Researcher: The target is the core-binding domain of the tyrosine recombinase XerA from Pyrococcus horikoshii.

Target sequence: IVNSDILEEFATYLELEGKSKNTIRMYTYYLSKFFEEGYSPTARDALKFLAKLRKSGYSIRSLNLVIQALKSYFKFEG

Starting antibody Fv, numbered sequentially along each chain: VH: QVQLVQSGAEVKKPGASVKVSCKAFGYTSTNSYIHWVRQAPGQGLEWVGWIDNDPSNTRYAQKFQGRVTMTRDTSISTAYMELSRLRSDDTAVYYCAREEFTEDDLKISWGQGTMVTVSS VL: DIQMTQSPSSVSASVGDRVTIACQASQYIFYNLNWYQQRPGKAPQLLIYAADNLESGVPSRFSGSGSGTDFTLTINSLQPEDFATYYCQQILSSRWTFGGGTKLEIK

Here is the predicted structure of the unmutated complex.
């Protein structure tokens, strides 16, 4: 499992940004899957993860949520 | 309104295998994981594993690694769990559960359960 | 991986009572927590998702609260049909784990 300390810090960041409870839940859910699958927070690995989800049947609209989660995380990391 | 219907109860001898099916109805099909969870008589819920909509992608609990195989035929909306080298402590109700992804949320639906009894 | 500790393991209560059930995760799971009711011989039934949202058709006497690691299911004004076993479940990890269950018995 991924380092829970960094996900907790990310969730705090989202709270301070005024994100809704559901947004925090869904973003942490997808980031957890991303790290659980062994991806690093890089653009290359983000594309690999998105491609995998697309192959798994995610619609473009569903992928947009995941894209927003990853972009928010990249912004958080600076 | 997704309904999951599982195959009927099975009685097996130690050393045999069992294959349980789980068919989805009302399924509007996008992405989903099919999870399998079991419950021995009088016990709690124990996760067995999942299979992705891409059936090459599976994860199994360590306890079942090497004895369980999960497969899926999306053309008939059916998932399968096969457990081999059965022993008496595999006696349990086996549930399938469908974790469906929407653009805003996650939905989980459960099958009715399949009793598998392993006895000599 | 993520351990879910549920307490108490059983509760004896009367119709009309208020009952609380606790669930603790071994790491932060944020709002990724479900509660289930299970009657004997039946599949688990989802009551609460995302820690505090009632599933459609679930009576308002059920409520959930908490985030992070500590969660509570509350049943106000118990009814005869509420005597069942209750489970929490984390879904942050795809490797689902469940609490050990709380059996709610009639006093």

Modeller: Every structure here is predicted, and every binding outcome is computed from those structures rather than measured.

Researcher: The first mutant combines VH D105Q and VL Y31D. VH Asp105 forms a salt bridge with target Arg25, while VL Tyr31 rests against target Lys21, Ile24 and Arg25. Is the mutant predicted to bind more or less avidly?

Modeller: Less avidly, so the start remains the running best. VH Gln105 finds no stable partner, and VL Asp31 takes over the bridge to Arg25. That probably fails to repay the lost aromatic packing, though either substitution could be responsible.

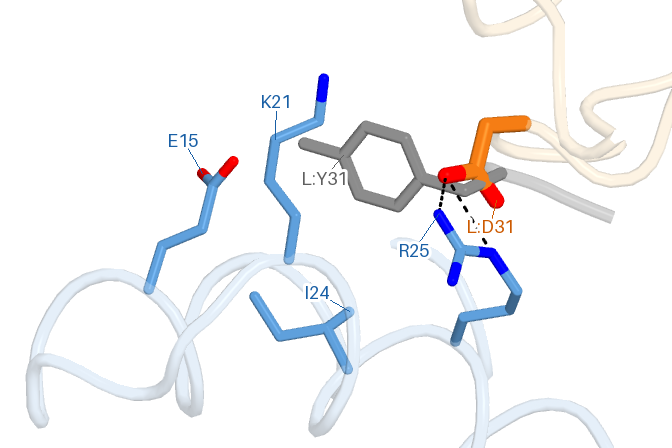
VL Y31D, with the old side chain gray, the new one orange, and target Glu15, Lys21, Ile24 and Arg25 blue. Throughout, dashed lines are the polar contacts of just the one model drawn; the discussion ignores those that don't recur across predictions.

Researcher: VL Ser94 hydrogen-bonds to target Glu36 through its backbone and side chain. After VL S94W, does predicted binding go down?

Modeller: No, it stays about level, and serine is retained. Tryptophan lies against target Lys33 and Glu36, so new packing may offset the lost hydrogen bonds.

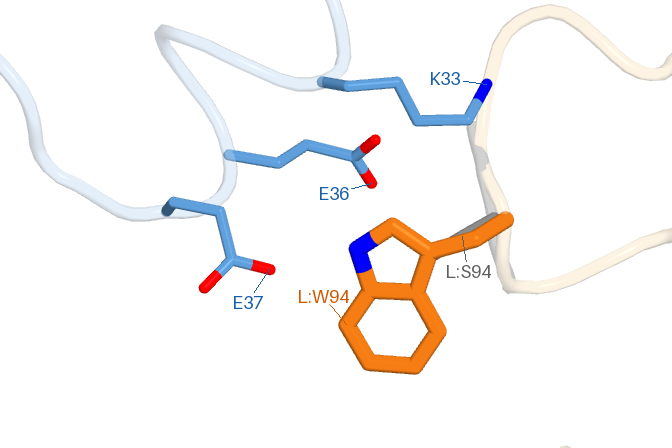
VL S94W beside target Lys33, Glu36 and Glu37.

Researcher: VH Glu99 hydrogen-bonds to target Tyr29. Could VH E99L give a tighter predicted hold?

Modeller: No, a far looser one, so it is dropped. Leucine touches Tyr29, but its side chain cannot hydrogen-bond, and the bonds from VH Asp52 and Asn53 to target Ser56 also disappear. This spot seems to prefer a polar residue.

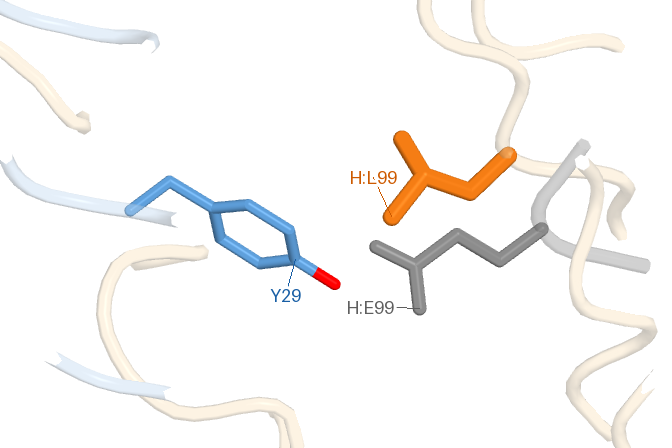
VH E99L beside target Tyr29.

Researcher: VL Phe30 packs against target Leu7, Glu8, Ala11 and Thr28. Should I worry that VL F30Y might wreck binding?

Modeller: No, it is predicted to enhance binding greatly, and this becomes the running best. The tyrosine keeps target Ala11 and otherwise shifts to Lys21, Ile24 and Arg25. VL Tyr28 gains packing with target Leu7 and a backbone hydrogen bond to Ser4, while VH Glu103 forms a salt bridge with target Arg61. The added hydroxyl plausibly favors the more polar location, leaving room for VL Tyr28.

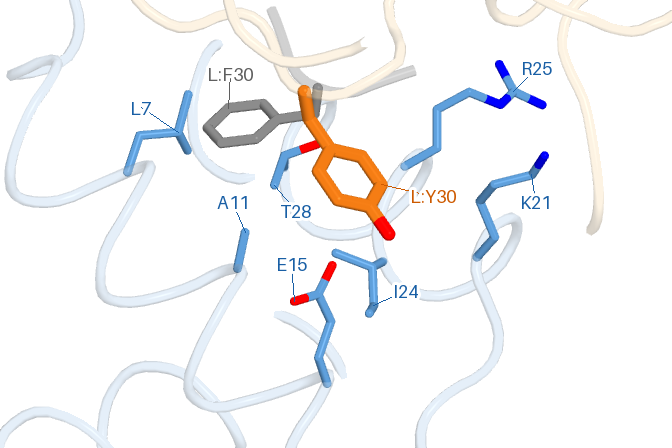
VL F30Y among target Leu7, Ala11, Lys21, Ile24, Arg25 and Thr28.

Researcher: VH Glu99 bonds to target Tyr29, and VL Asp52 pairs with target Lys21. Is the mutant with VH E99Q and VL D52E predicted to be the better binder?

Modeller: Yes, predicted better, and both substitutions join the running best. VH Gln99 keeps the hydrogen bond without a charge. VL Glu52 keeps its salt bridge and also packs along Lys21, perhaps thanks to its extra length. Their contributions cannot be separated.

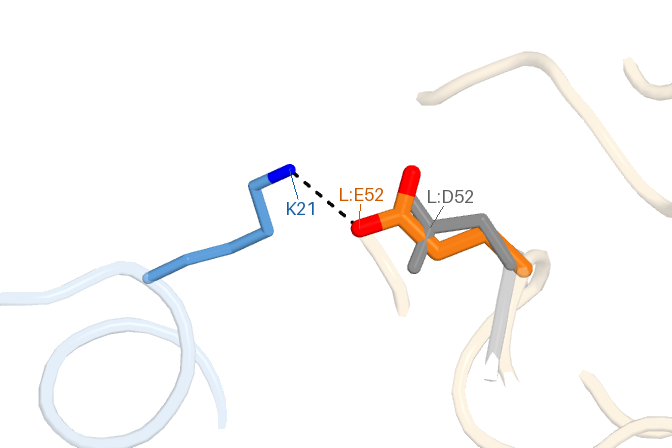
VL D52E beside target Lys21.

Researcher: VL Gln27 touches target Ser4, and VL Asn32 hydrogen-bonds to target Arg25 and Thr28. Would VL Q27H with VL N32F disrupt binding?

Modeller: Yes, severe disruption is predicted, and neither is kept. The antibody cannot be placed reliably, so its new contacts are unknown. A bulky ring unable to make asparagine's hydrogen bonds is a plausible cause, but the histidine may contribute.

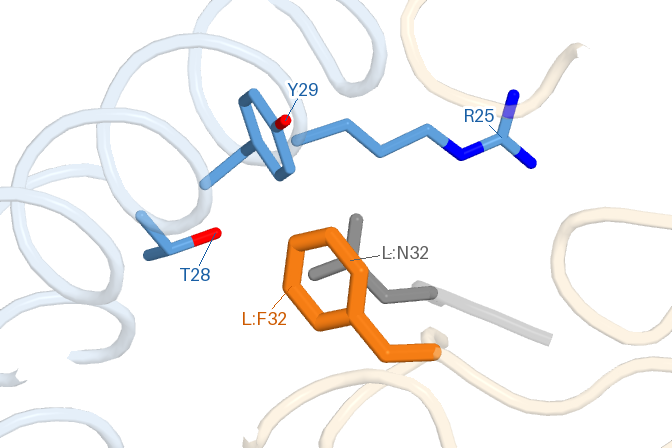
VL N32F with target Arg25, Thr28 and Tyr29.

Researcher: VH Tyr33 hydrogen-bonds to target Lys33 and Tyr58. After VH Y33E, is the antibody expected to bind more or less avidly?

Modeller: Less avidly, it seems, so tyrosine stays. Glutamate forms a salt bridge with Lys33 but loses Tyr58, and VH Gln99 loses its bond to target Tyr29. A charge pair apparently cannot replace the tyrosine's reach and bulk.

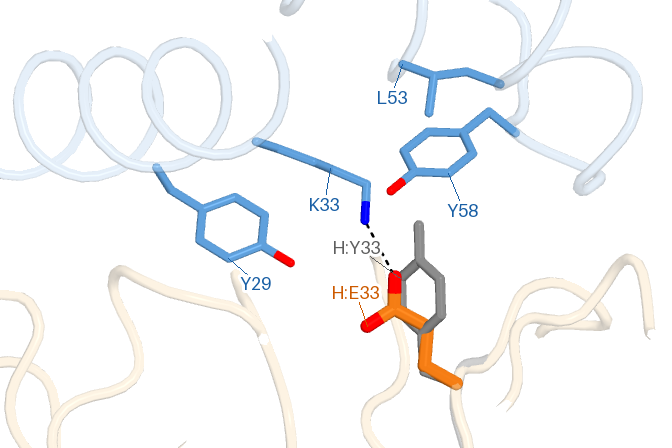
VH Y33E among target Tyr29, Lys33, Leu53 and Tyr58.

Researcher: VH D105S replaces the aspartate paired with target Arg25. Does computed binding go down?

Modeller: Yes, it goes down, and the running best stands. Serine only grazes target Arg25 and Met26. Short and neutral, it probably offers too little in exchange for the salt bridge.

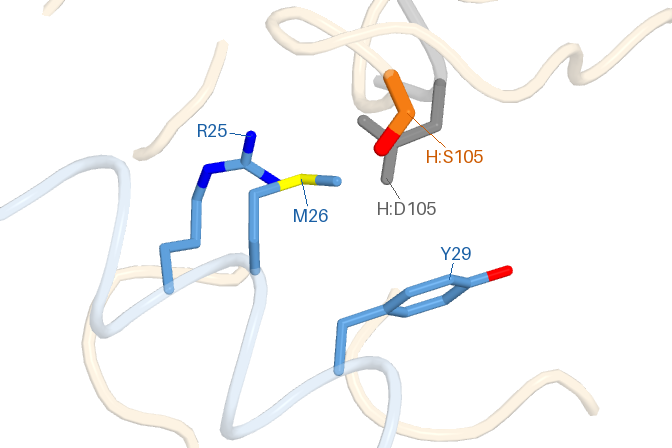
VH D105S with target Arg25, Met26 and Tyr29.

Researcher: VL Tyr30 sits against target Ala11, Lys21, Ile24 and Arg25. Could VL Y30W tighten the modelled hold?

Modeller: No, it loosens greatly, so tyrosine remains. Tryptophan contacts target Leu7, Glu8, Ala11, Ile24 and Thr28, much as phenylalanine did, and VH Tyr33 loses its hydrogen bonds. Both rings lacking the hydroxyl fare far worse, suggesting that placement matters more than size.

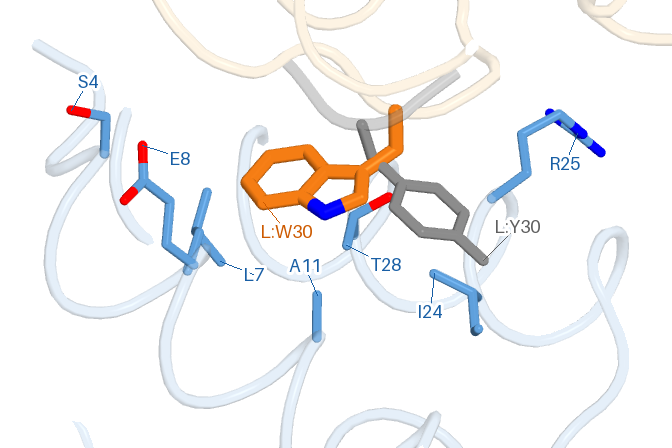
VL Y30W among target Leu7, Glu8, Ala11, Ile24, Arg25 and Thr28.

Researcher: VH Phe101 covers target Ser56, Gly57 and Tyr58, and VL Tyr31 now touches only target Lys21. Should I worry about VH F101V together with VL Y31L?

Modeller: No, the pair seems to leave predicted binding alone, and the running best is unchanged. VH Val101 still reaches Tyr58 and VL Leu31 still meets Lys21, so smaller hydrophobic side chains may supply most of the useful packing.

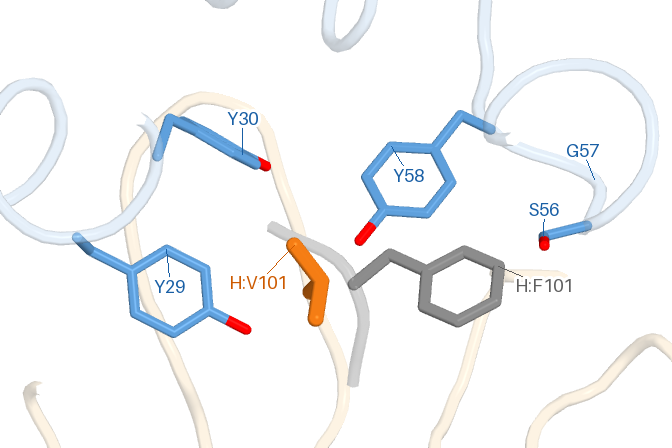
VH F101V with target Tyr29, Tyr30, Ser56, Gly57 and Tyr58.

Researcher: VH D105E lengthens the acidic side chain that pairs with target Arg25. Is this mutant predicted to be the better binder?

Modeller: No, predicted comparable, so aspartate stays. Glutamate leaves Arg25 and hydrogen-bonds to target Tyr29, Tyr30 and Tyr58, also packing against Tyr29 and Tyr58. Unlike serine, it seems to gain enough to compensate.

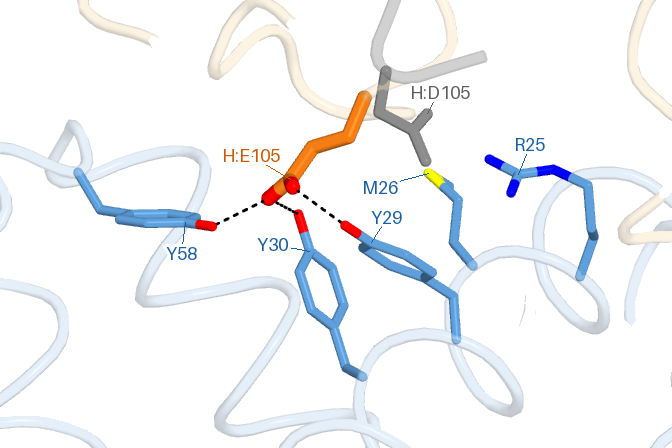
VH D105E among target Arg25, Met26, Tyr29, Tyr30 and Tyr58.

Researcher: VH Asn31 hydrogen-bonds to the backbone of target Gly57. VL Leu92 nestles against target Leu7, Thr28 and Ser32, its backbone bonding to Ser32. Would VH N31Q with VL L92N disrupt binding?

Modeller: Yes, predicted binding is badly disrupted, and both are discarded. No dependable arrangement of the complex emerges. Losing leucine's hydrophobic packing or lengthening the VH amide could each be the cause.

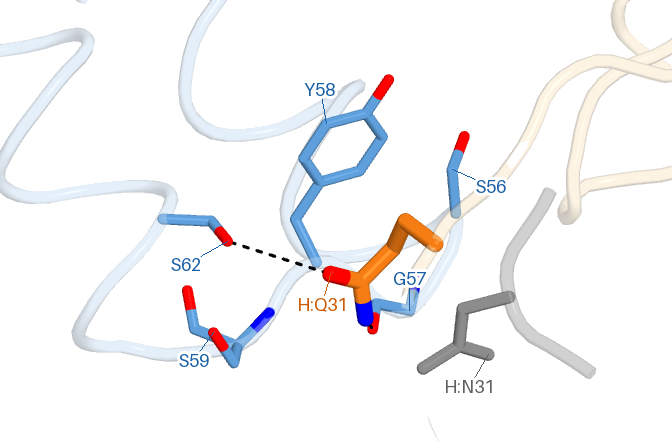
VH N31Q with target Ser56, Gly57, Tyr58, Ser59 and Ser62.

Researcher: After VL Y31L alone, replacing the tyrosine against target Lys21, is the antibody predicted to bind more or less avidly?

Modeller: Slightly more avidly, making this the running best. Leucine keeps the Lys21 contact, while VL Tyr30 loses touch with target Ala11 and Lys21. The contacts do not clearly explain the gain, though VH Arg59 no longer sits near the like-charged target Lys52.

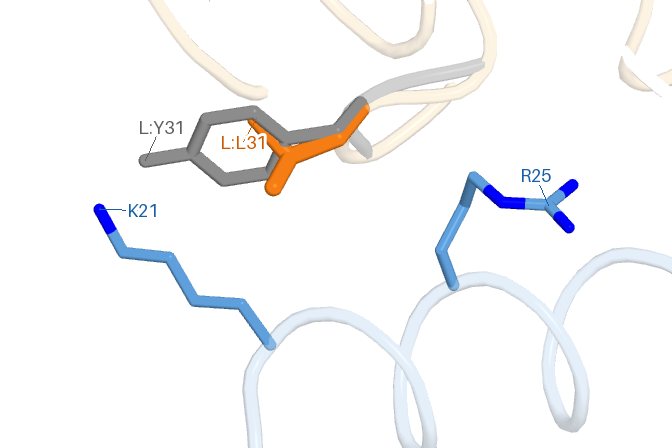
VL Y31L beside target Lys21 and Arg25.

Researcher: VL Tyr28 lies across target Ser4, Leu7, Glu8 and Ala11, and VL Leu31 meets target Lys21. After VL Y28M and VL L31K, does predicted binding go down?

Modeller: Yes, sharply, and neither carries forward. The modelled complex is too uncertain to show contacts. Methionine gives up a broad ring, and lysine may be repelled by target Lys21 and Arg25, but neither effect is isolated.

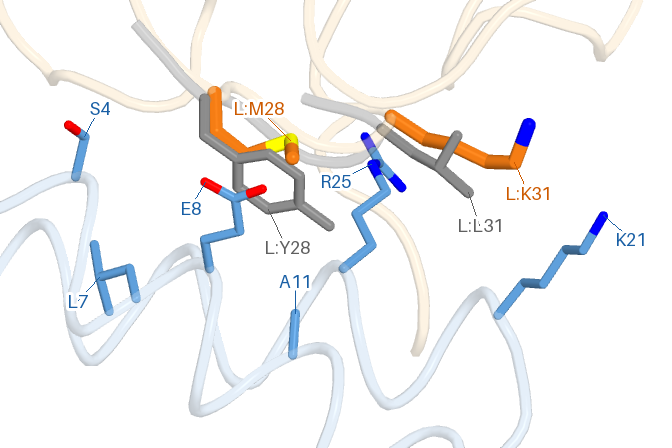
VL Y28M and VL L31K with target Ser4, Leu7, Glu8, Ala11, Lys21 and Arg25.

Researcher: VH F101P removes the aromatic ring over target Ser56, Gly57 and Tyr58. Could it give a tighter predicted hold?

Modeller: No, the hold stays similar, and phenylalanine is retained. Like valine, proline keeps only Tyr58, which may be the contact that matters. The bond from VH Gln99 to target Tyr29 and the bridge from VH Glu103 to target Arg61 vanish, perhaps offset by VH Asn31 and Tyr33 settling against Tyr58.

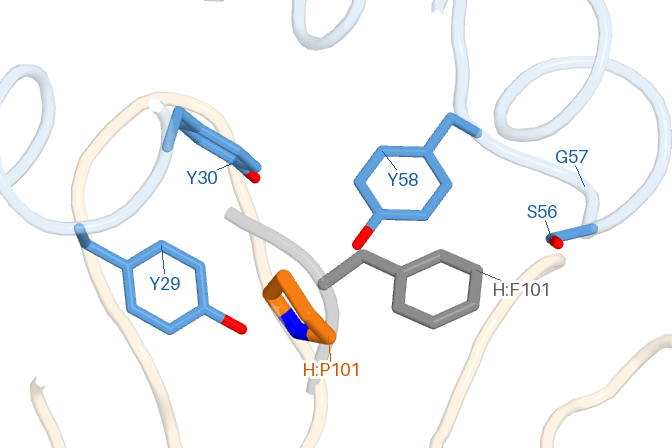
VH F101P with target Tyr29, Tyr30, Ser56, Gly57 and Tyr58.

Researcher: VH Asp105 pairs with target Arg25, and VL Tyr28 spans target Ser4, Leu7, Glu8 and Ala11. Should I worry that VH D105A with VL Y28R might wreck binding?

Modeller: Yes, binding is predicted to worsen, so the running best stands. VH Ala105 touches only target Tyr29, and VL Arg28 trades broad packing for contact and a salt bridge with Glu8. Either exchange might account for the decline.

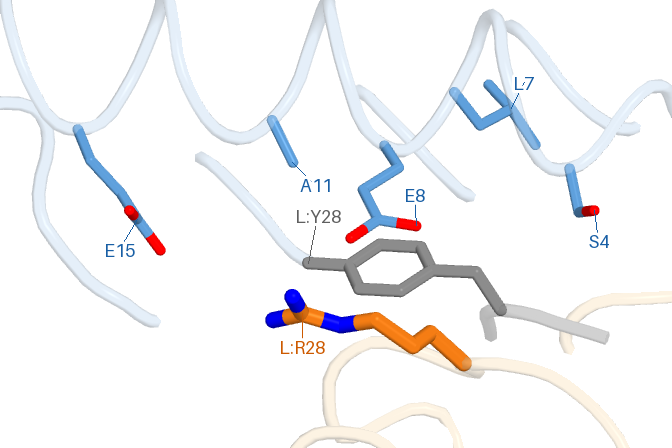
VL Y28R among target Ser4, Leu7, Glu8, Ala11 and Glu15.

Researcher: Which design is best overall?

Modeller: The one carrying VH E99Q with VL F30Y, Y31L and D52E. It is predicted to bind far better than the start, and its interface is modelled with confidence.

Its sequence: VH: QVQLVQSGAEVKKPGASVKVSCKAFGYTSTNSYIHWVRQAPGQGLEWVGWIDNDPSNTRYAQKFQGRVTMTRDTSISTAYMELSRLRSDDTAVYYCARQEFTEDDLKISWGQGTMVTVSS VL: DIQMTQSPSSVSASVGDRVTIACQASQYIYLNLNWYQQRPGKAPQLLIYAAENLESGVPSRFSGSGSGTDFTLTINSLQPEDFATYYCQQILSSRWTFGGGTKLEIK

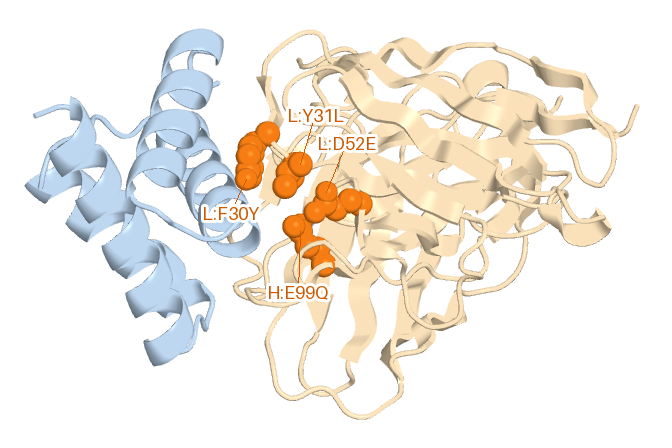
The whole final complex, with the target pale blue, the binder pale orange and the side chains that differ from the start as orange spheres.

Researcher: What does this target want from a binder?

Modeller: The predictions most clearly favor tyrosine at VL 30, against target Ile24 and Arg25, alongside VL Tyr28 covering target Ser4, Leu7, Glu8 and Ala11. Near target Lys21, they slightly favor leucine at VL 31. They also favor glutamate at VL 52 together with glutamine at VH 99, facing target Lys21 and Tyr29 respectively.

Elsewhere in VH, they favor Tyr33 spanning target Lys33 and Tyr58, and an acid at 105, either aspartate for target Arg25 or glutamate for the nearby target tyrosines. VL Asn32 supplies hydrogen bonds and VL Leu92 hydrophobic packing around target Thr28. Both look worth keeping, although, as with VL Tyr28 and VH Asn31, the evidence comes only from paired substitutions. VH 101 tolerates smaller nonpolar residues, and VL 94 tolerates tryptophan.

The predictions disfavor phenylalanine or tryptophan at VL 30, leucine at VH 99 and serine at VH 105. They also discourage trading an interface tyrosine for a charged residue: every mutant that does so is predicted to bind worse, even when a new salt bridge forms.